Q: The target is a putative bacterial acyl-carrier protein: MSQRFRPAVREFIAENFLFRADAEIADDQSLLESGVMDSTGVLELIAFLETSYGISIEDEEIIPQNLDSVDAMTNYLARKLPVAA

The starting nanobody is: QVQLVESGGGLVQPGGSLRLSCAASGFDFGWFVMNWVRQPPGKGLEWVSAIFLLGRTTYYADSVEGRFTIIRDNDKKMVYLQMTSLKTEDTAVYYCARVNLRSFLERPGRADPEGQGTQVTVSS

Co-folded model of the target and the binder:
């Protein structure tokens, strides 16, 4: 399930916030507290997710449990884009 | 439940200083733009200041710039407003308010109070 999204999410973070493709981040590492992204980086992340996956992120969904790590984002995307039963 | 508790208001003479505090709980404090807004007697809400998630980027209304300083402490979930060179026009009930980053950038200066506020009275 998380494998559906993890490679693309990691690639976006590496290329847009770390400025090199081989950068290492832990999947559970806070993007904001670690300094990987700044405040405006949150908007870039939202735009990436909405554009790449065709979803709409509601205001109440802009929380660290959904967006502040690779793990959070992959779990959030799985909830927004469930595999049909 | 979301709680914002303002304190530190009082009576002060023109030219004086005061530091307001806002204690936050019940939400992911570090993921919100925090604001001070005020309501002068008989008037509507007036936006005063904002501070971004990491505390590095700040904004001020023209009327208070250079006199007021907004500060946040994400570990303690606190927002402060250091006020100096106070004028009678600064008399108001002061509220802190939270706005997510996207909403702040779409509608700067729009933040709704959720607490009781703290009264600041500047009078000779």
């Amino acid at each position: 399930m998380s494998q559906r999204f993890r490679p693309a999410v990691r690639e976006f973070i590496a290329e847009n916030f770390l400025f090199r493709a081989d950068a290492e981040i832990a999947d559970d590492q806070s993007l904001l507290e670690s300094g990987v992204m700044d405040s405006t980086g949150v908007l870039e992340l939202i735009a990436f997710l909405e554009t790449s996956y065709g979803i709409s992120i509601e205001d109440e969904e802009i929380i660290p449990q959904n967006l502040d790590s690779v793990d959070a984002m992959t779990n959030y995307l799985a909830r927004k884009l469930p595999v049909a039963a | 439940q979301v709680q914002l508790v303002e304190s530190g208001g009082g009576l002060v003479q023109p030219g004086g200083s005061l530091r307001l505090s806002c204690a936050a709980s019940g939400f992911d404090f570090g993921w919100f733009v925090m604001n001070w807004v005020r309501q002068p007697p008989g008037k509507g809400l007036e936006w005063v200041s904002a501070i971004f998630l990491l505390g590095r980027t700040t904004y001020y209304a023209d009327s208070v710039e250079g006199r007021f300083t907004i500060i946040r402490d994400n570990d303690k979930k606190m927002v402060y407003l250091q006020m100096t060179s106070l004028k009678t026009e600064d008399t108001a009930v002061y509220y802190c308010a939270r706005v997510n980053l996207r909403s702040f950038l779409e509608r700067p200066g729009r933040a709704d109070p959720e607490g009781q506020g703290t009264q600041v009275t500047v009078s000779s």

A: All structures and outcomes here are computed, not measured, with each effect judged by comparing predicted interfaces.

Q: Numbering each chain sequentially, not by an antibody scheme, what does Asp28Asn do in the binder?

A: Asp28 rests against the target's Pro64. With asparagine, the design is predicted to bind worse than the start, which stays the current lead. Its placement on the target is uncertain, so contacts cannot explain the loss.

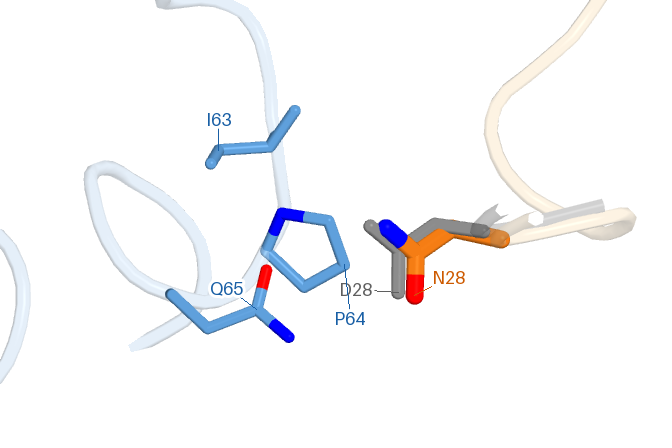
Asp28Asn, with the old side chain gray, the new one orange, and target residues Ile63, Pro64 and Gln65 blue. Here and below, any dashes link polar atoms that lie close in one sampled model; the text counts only contacts that most of the models share.

Q: What about Asp28Trp?

A: This replaces the same contact with target Pro64 and gives a poorer predicted binder. No reliable arrangement emerges to show where the large ring would sit.

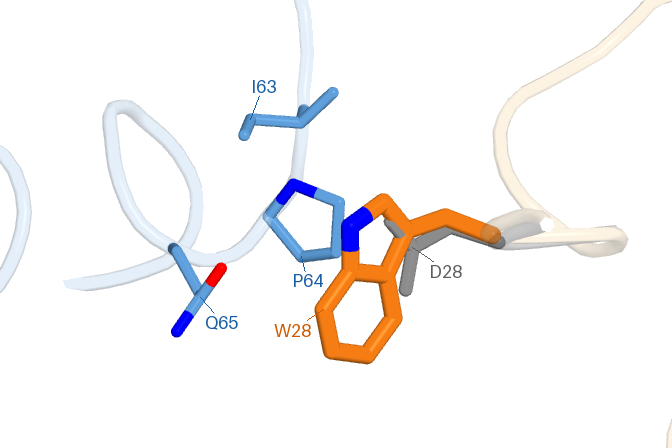
Asp28Trp beside target Ile63, Pro64 and Gln65.

Q: How does Arg102Leu fare?

A: The binder's Arg102 forms salt bridges with target Glu50 and Asp59, hydrogen bonds to the backbone of Ile57 and lies against Ile62. The leucine design is predicted to bind worse. Its contacts are unresolved, but leucine can form neither the salt bridges nor that hydrogen bond, which is the likely cost.

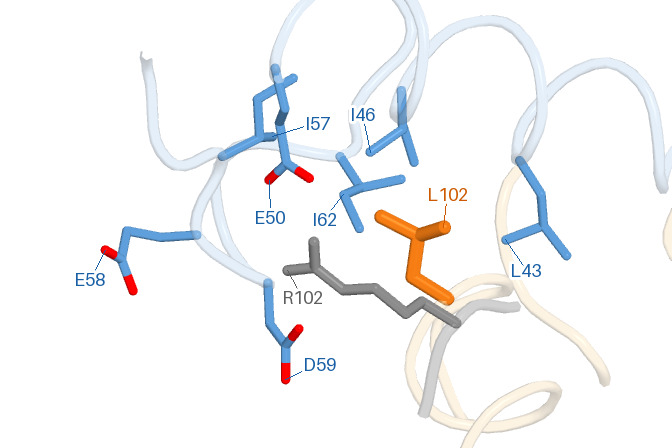
Arg102Leu laid onto the earlier design's pose, near target Glu50, Ile57, Asp59 and Ile62.

Q: And Leu53Val?

A: Leu53 only grazes target Leu32, Ser39 and Val42. Valine makes a poorer predicted binder, with no dependable position on the target. The shorter side chain may fail to reach a surface that leucine only just meets.

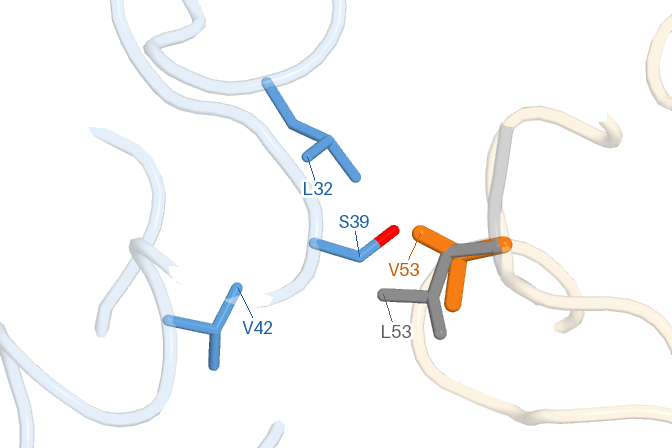
Leu53Val laid onto the earlier design's pose, near target Leu32, Ser39 and Val42.

Q: What happens next door with Leu54Ile?

A: Leu54 sits against target Leu32 and Asp38. This design is predicted to bind worse. Isoleucine differs from leucine in its branching, but the complex is too uncertain to show whether that matters.

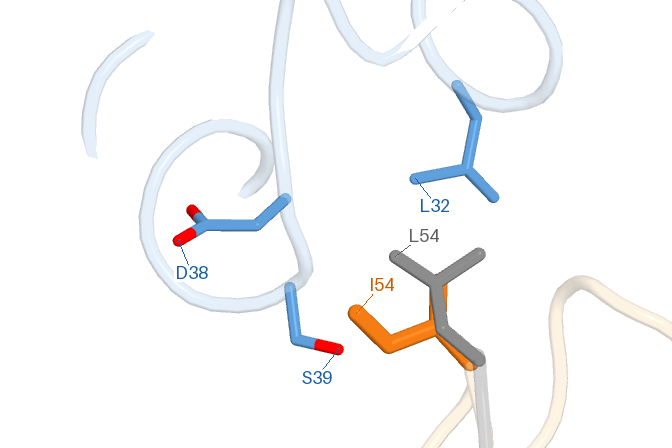
Leu54Ile beside target Leu32, Asp38 and Ser39.

Q: What does Arg102Met do?

A: It replaces the arginine that pairs with target Glu50 and Asp59, and the result is a poorer predicted binder. Methionine cannot be placed reliably. Taken with leucine, it suggests that a nonpolar chain, even a long one, is no substitute for positive charge here.

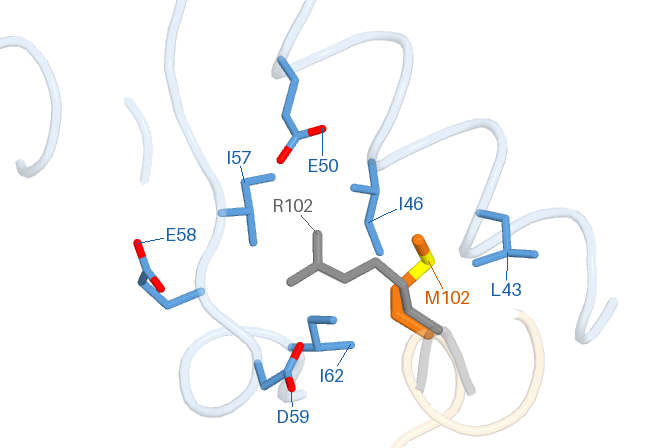
Arg102Met laid onto the earlier design's pose, near target Glu50, Ile57, Asp59 and Ile62.

Q: And Leu54Gly?

A: This removes the side chain touching target Leu32 and Asp38. Predicted binding is about the same, so the start remains the current lead. The binding geometry is unsettled, but the result hints that leucine's contacts contribute little.

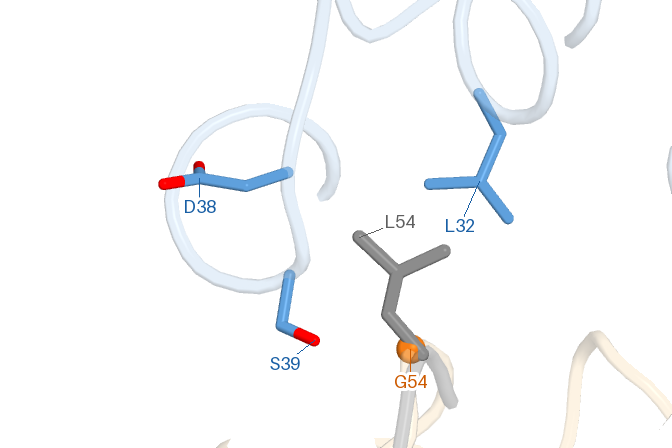
Leu54Gly beside target Leu32, Asp38 and Ser39.

Q: How does Leu105Met compare?

A: The binder's Leu105 leans on Leu43, in a target helix. With methionine the design is predicted to bind better, and it becomes the current lead. Met105 only brushes Leu43, so the contacts do not account for the gain.

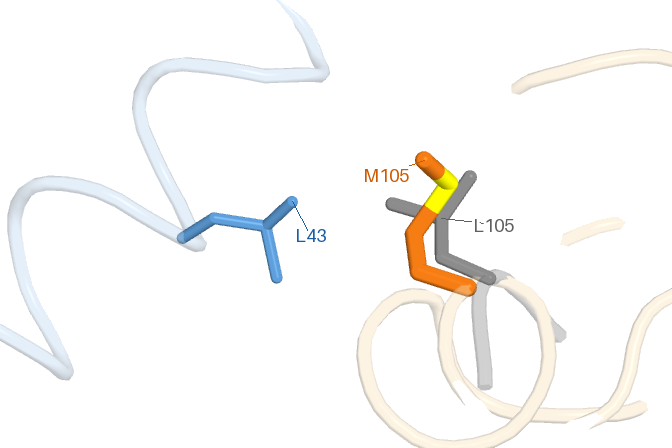
Leu105Met beside target Leu43.

Q: With Met105 carried forward, what does Leu101Arg do?

A: In the current lead, Leu101 touches target Leu43. Arginine makes a far poorer predicted binder, with no trustworthy fit to the target. A charged group is probably costly to bury against this hydrophobic helix surface.

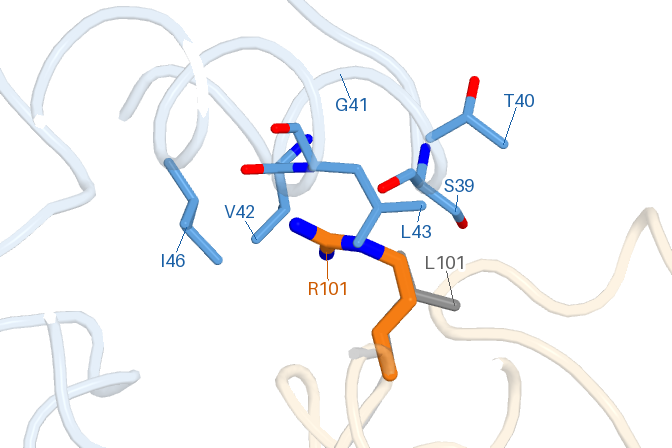
Leu101Arg laid onto the earlier design's pose, near target Ser39, Val42, Leu43 and Ile46.

Q: What about Asp28Tyr?

A: Asp28 still meets target Pro64. The design is predicted to bind about as well as the current lead, and the change is not kept. Tyrosine lies along target Ile63, Pro64 and Gln65 and hydrogen bonds to Gln65. These added contacts bring no clear benefit, nor do they settle why tyrosine is tolerated here when asparagine and tryptophan are unfavorable in the starting design.

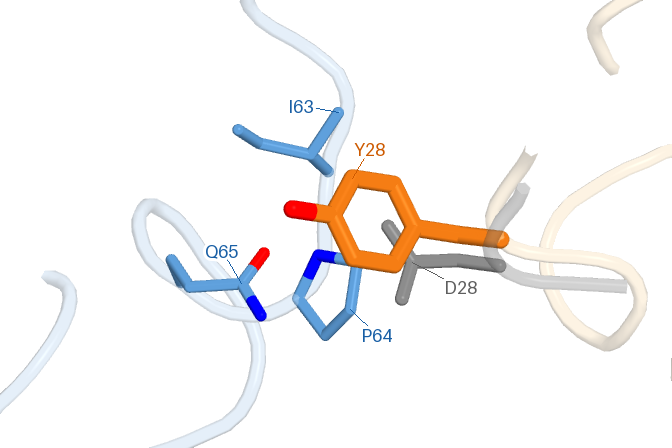
Asp28Tyr beside target Ile63, Pro64 and Gln65.

Q: What happens with Phe52Asp?

A: The binder's Phe52 rests on Ser39, in a target helix. This design is predicted to bind far better and becomes the current lead. Asp52 keeps that contact and adds a hydrogen bond to Ser39. Elsewhere, binder Asn100 gains a hydrogen bond to target Asp59, while Leu101 and Met105 settle against target Val42 and Leu43, respectively. A small polar partner probably suits the serine hydroxyl better than a bulky ring does, and may let the neighboring binder loop sit closer.

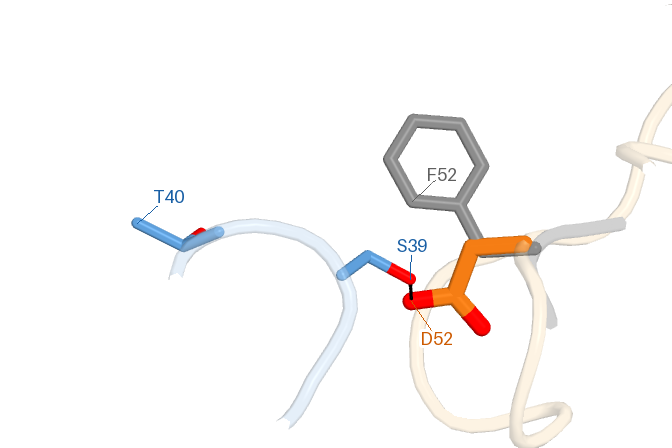
Phe52Asp beside target Ser39 and Thr40.

Q: With Asp52 also in place, how does Trp31Tyr fare?

A: Trp31 nestles among target Leu32, Met37, Val42, Ile62, Ile63, Pro64, Leu67 and Asp68. The tyrosine design is predicted to bind far worse. It gains a hydrogen bond to Asp68 but loses touch with Met37, Val42 and Leu67. The smaller ring seems to underfill this largely hydrophobic pocket, and the new bond apparently cannot compensate.

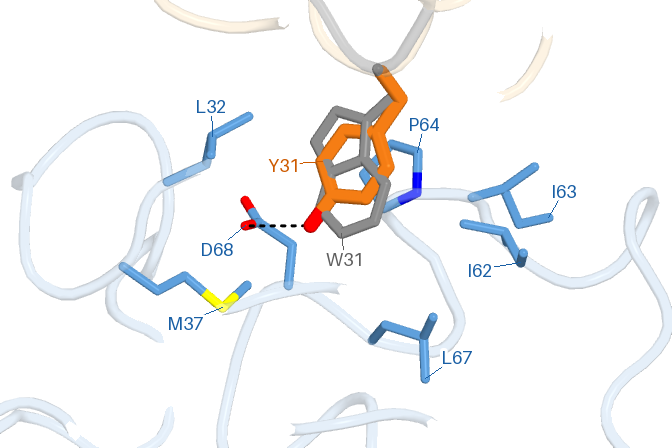
Trp31Tyr among target Leu32, Met37, Ile62, Ile63, Pro64, Leu67 and Asp68.

Q: And Glu106Arg?

A: The binder's Glu106 has no consistent contact with the target. Predicted binding is essentially unchanged, and the current lead stands. Arginine finds no lasting partner either, which probably explains why reversing the charge matters so little.

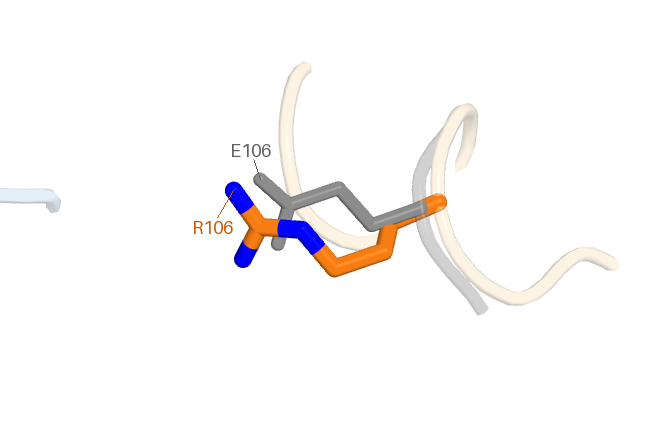
Glu106Arg, with no target residue close enough to be drawn.

Q: What does Leu101Ile do?

A: Leu101 now touches target Ser39, Val42 and Leu43. Isoleucine gives a better predicted binder, which takes over as the current lead. It meets the same residues, while binder Asn100 loses its packing against target Asp59. Isoleucine's shape may fit the helix more snugly while keeping the site hydrophobic, though the contacts alone do not show this.

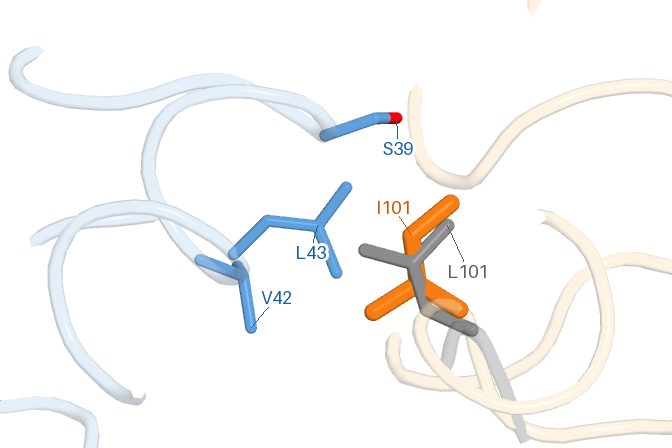
Leu101Ile beside target Ser39, Val42 and Leu43.

Q: Keeping Ile101, what about Leu54Thr?

A: Leu54 still lies against target Leu32 and Asp38. The design is predicted to bind about equally well, so leucine stays. Threonine touches Asp38 but not Leu32. As with glycine, the leucine side chain looks dispensable, which leaves the loss with isoleucine at this position unexplained.

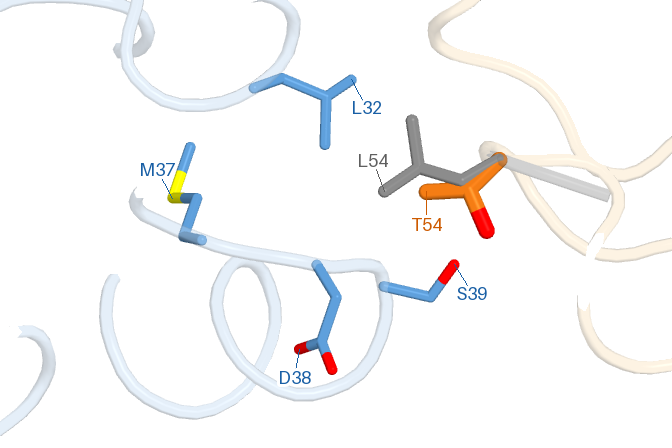
Leu54Thr beside target Leu32, Met37, Asp38 and Ser39.

Q: How does Leu53Val fare in the current lead?

A: Here Leu53 presses against target Leu32 and Ser39, and its backbone hydrogen bonds to Ser39. Valine makes a far poorer predicted binder. It retains only the Leu32 contact, while binder Asp52 loses both its hydrogen bond and its packing with Ser39, and Ile101 parts from target Leu43. New contacts form from binder Asn100, Arg102 and Met105 to target Asp59, Leu43 and Ser39, respectively. The interface appears to shift, suggesting that leucine's reach helps hold the hydrogen bonds to Ser39 in place.

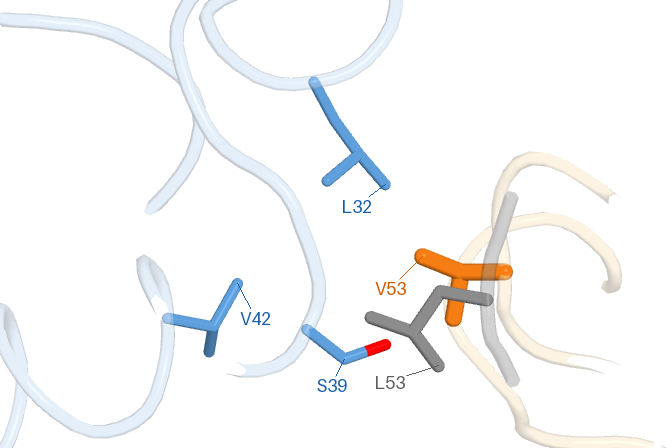
Leu53Val beside target Leu32, Ser39 and Val42.

Q: And Met105Ile?

A: Met105 rests on target Leu43. Predicted binding stays about level, so methionine is retained. Isoleucine makes the same contact, and either hydrophobic side chain seems adequate.

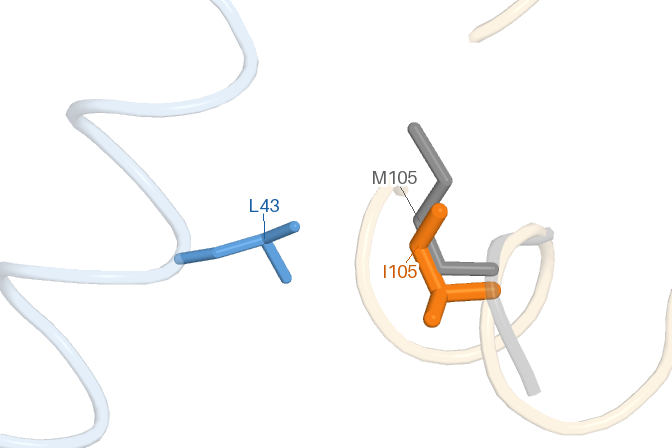
Met105Ile beside target Leu43.

Q: Which design ranks highest overall?

A: The one combining Phe52Asp, Leu101Ile and Leu105Met. It is predicted to bind far better than the start, and its interface is modelled with confidence.

Its sequence is: QVQLVESGGGLVQPGGSLRLSCAASGFDFGWFVMNWVRQPPGKGLEWVSAIDLLGRTTYYADSVEGRFTIIRDNDKKMVYLQMTSLKTEDTAVYYCARVNIRSFMERPGRADPEGQGTQVTVSS

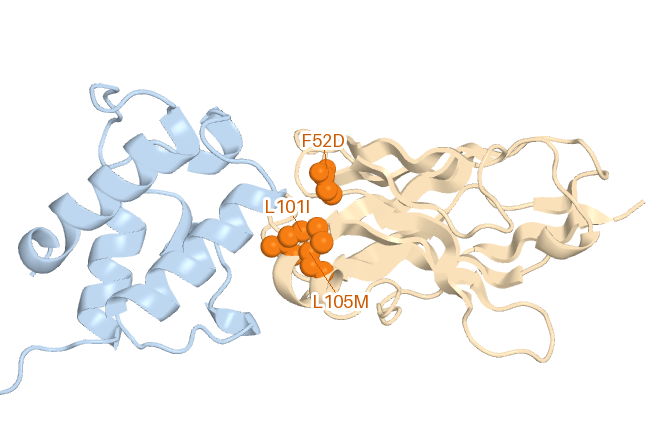
The whole final complex, with the target pale blue, the binder pale orange and the side chains that differ from the start as orange spheres.

Q: What does this target want from a binder?

A: The predictions favor hydrophobic packing flanked by well-matched polar contacts. On the binder, that means tryptophan at 31 to fill the pocket lined by target Met37, Val42 and Leu67, and arginine at 102 to pair with target Glu50 and Asp59. Around target Ser39, they favor a small hydrogen bond acceptor, aspartate, at 52, with leucine beside it at 53. Against the helix bearing target Leu43, they favor isoleucine at 101 and methionine or isoleucine at 105. Binder Ser103 also hydrogen bonds to target Asp59, though no design tests its importance.

They disfavor shrinking Trp31 to tyrosine, shortening Leu53 to valine, putting arginine at 101 or making 102 nonpolar. The changes at binder positions 28, 54 and 106 bring no predicted gain, and asparagine or tryptophan at 28 and isoleucine at 54 are predicted to weaken binding.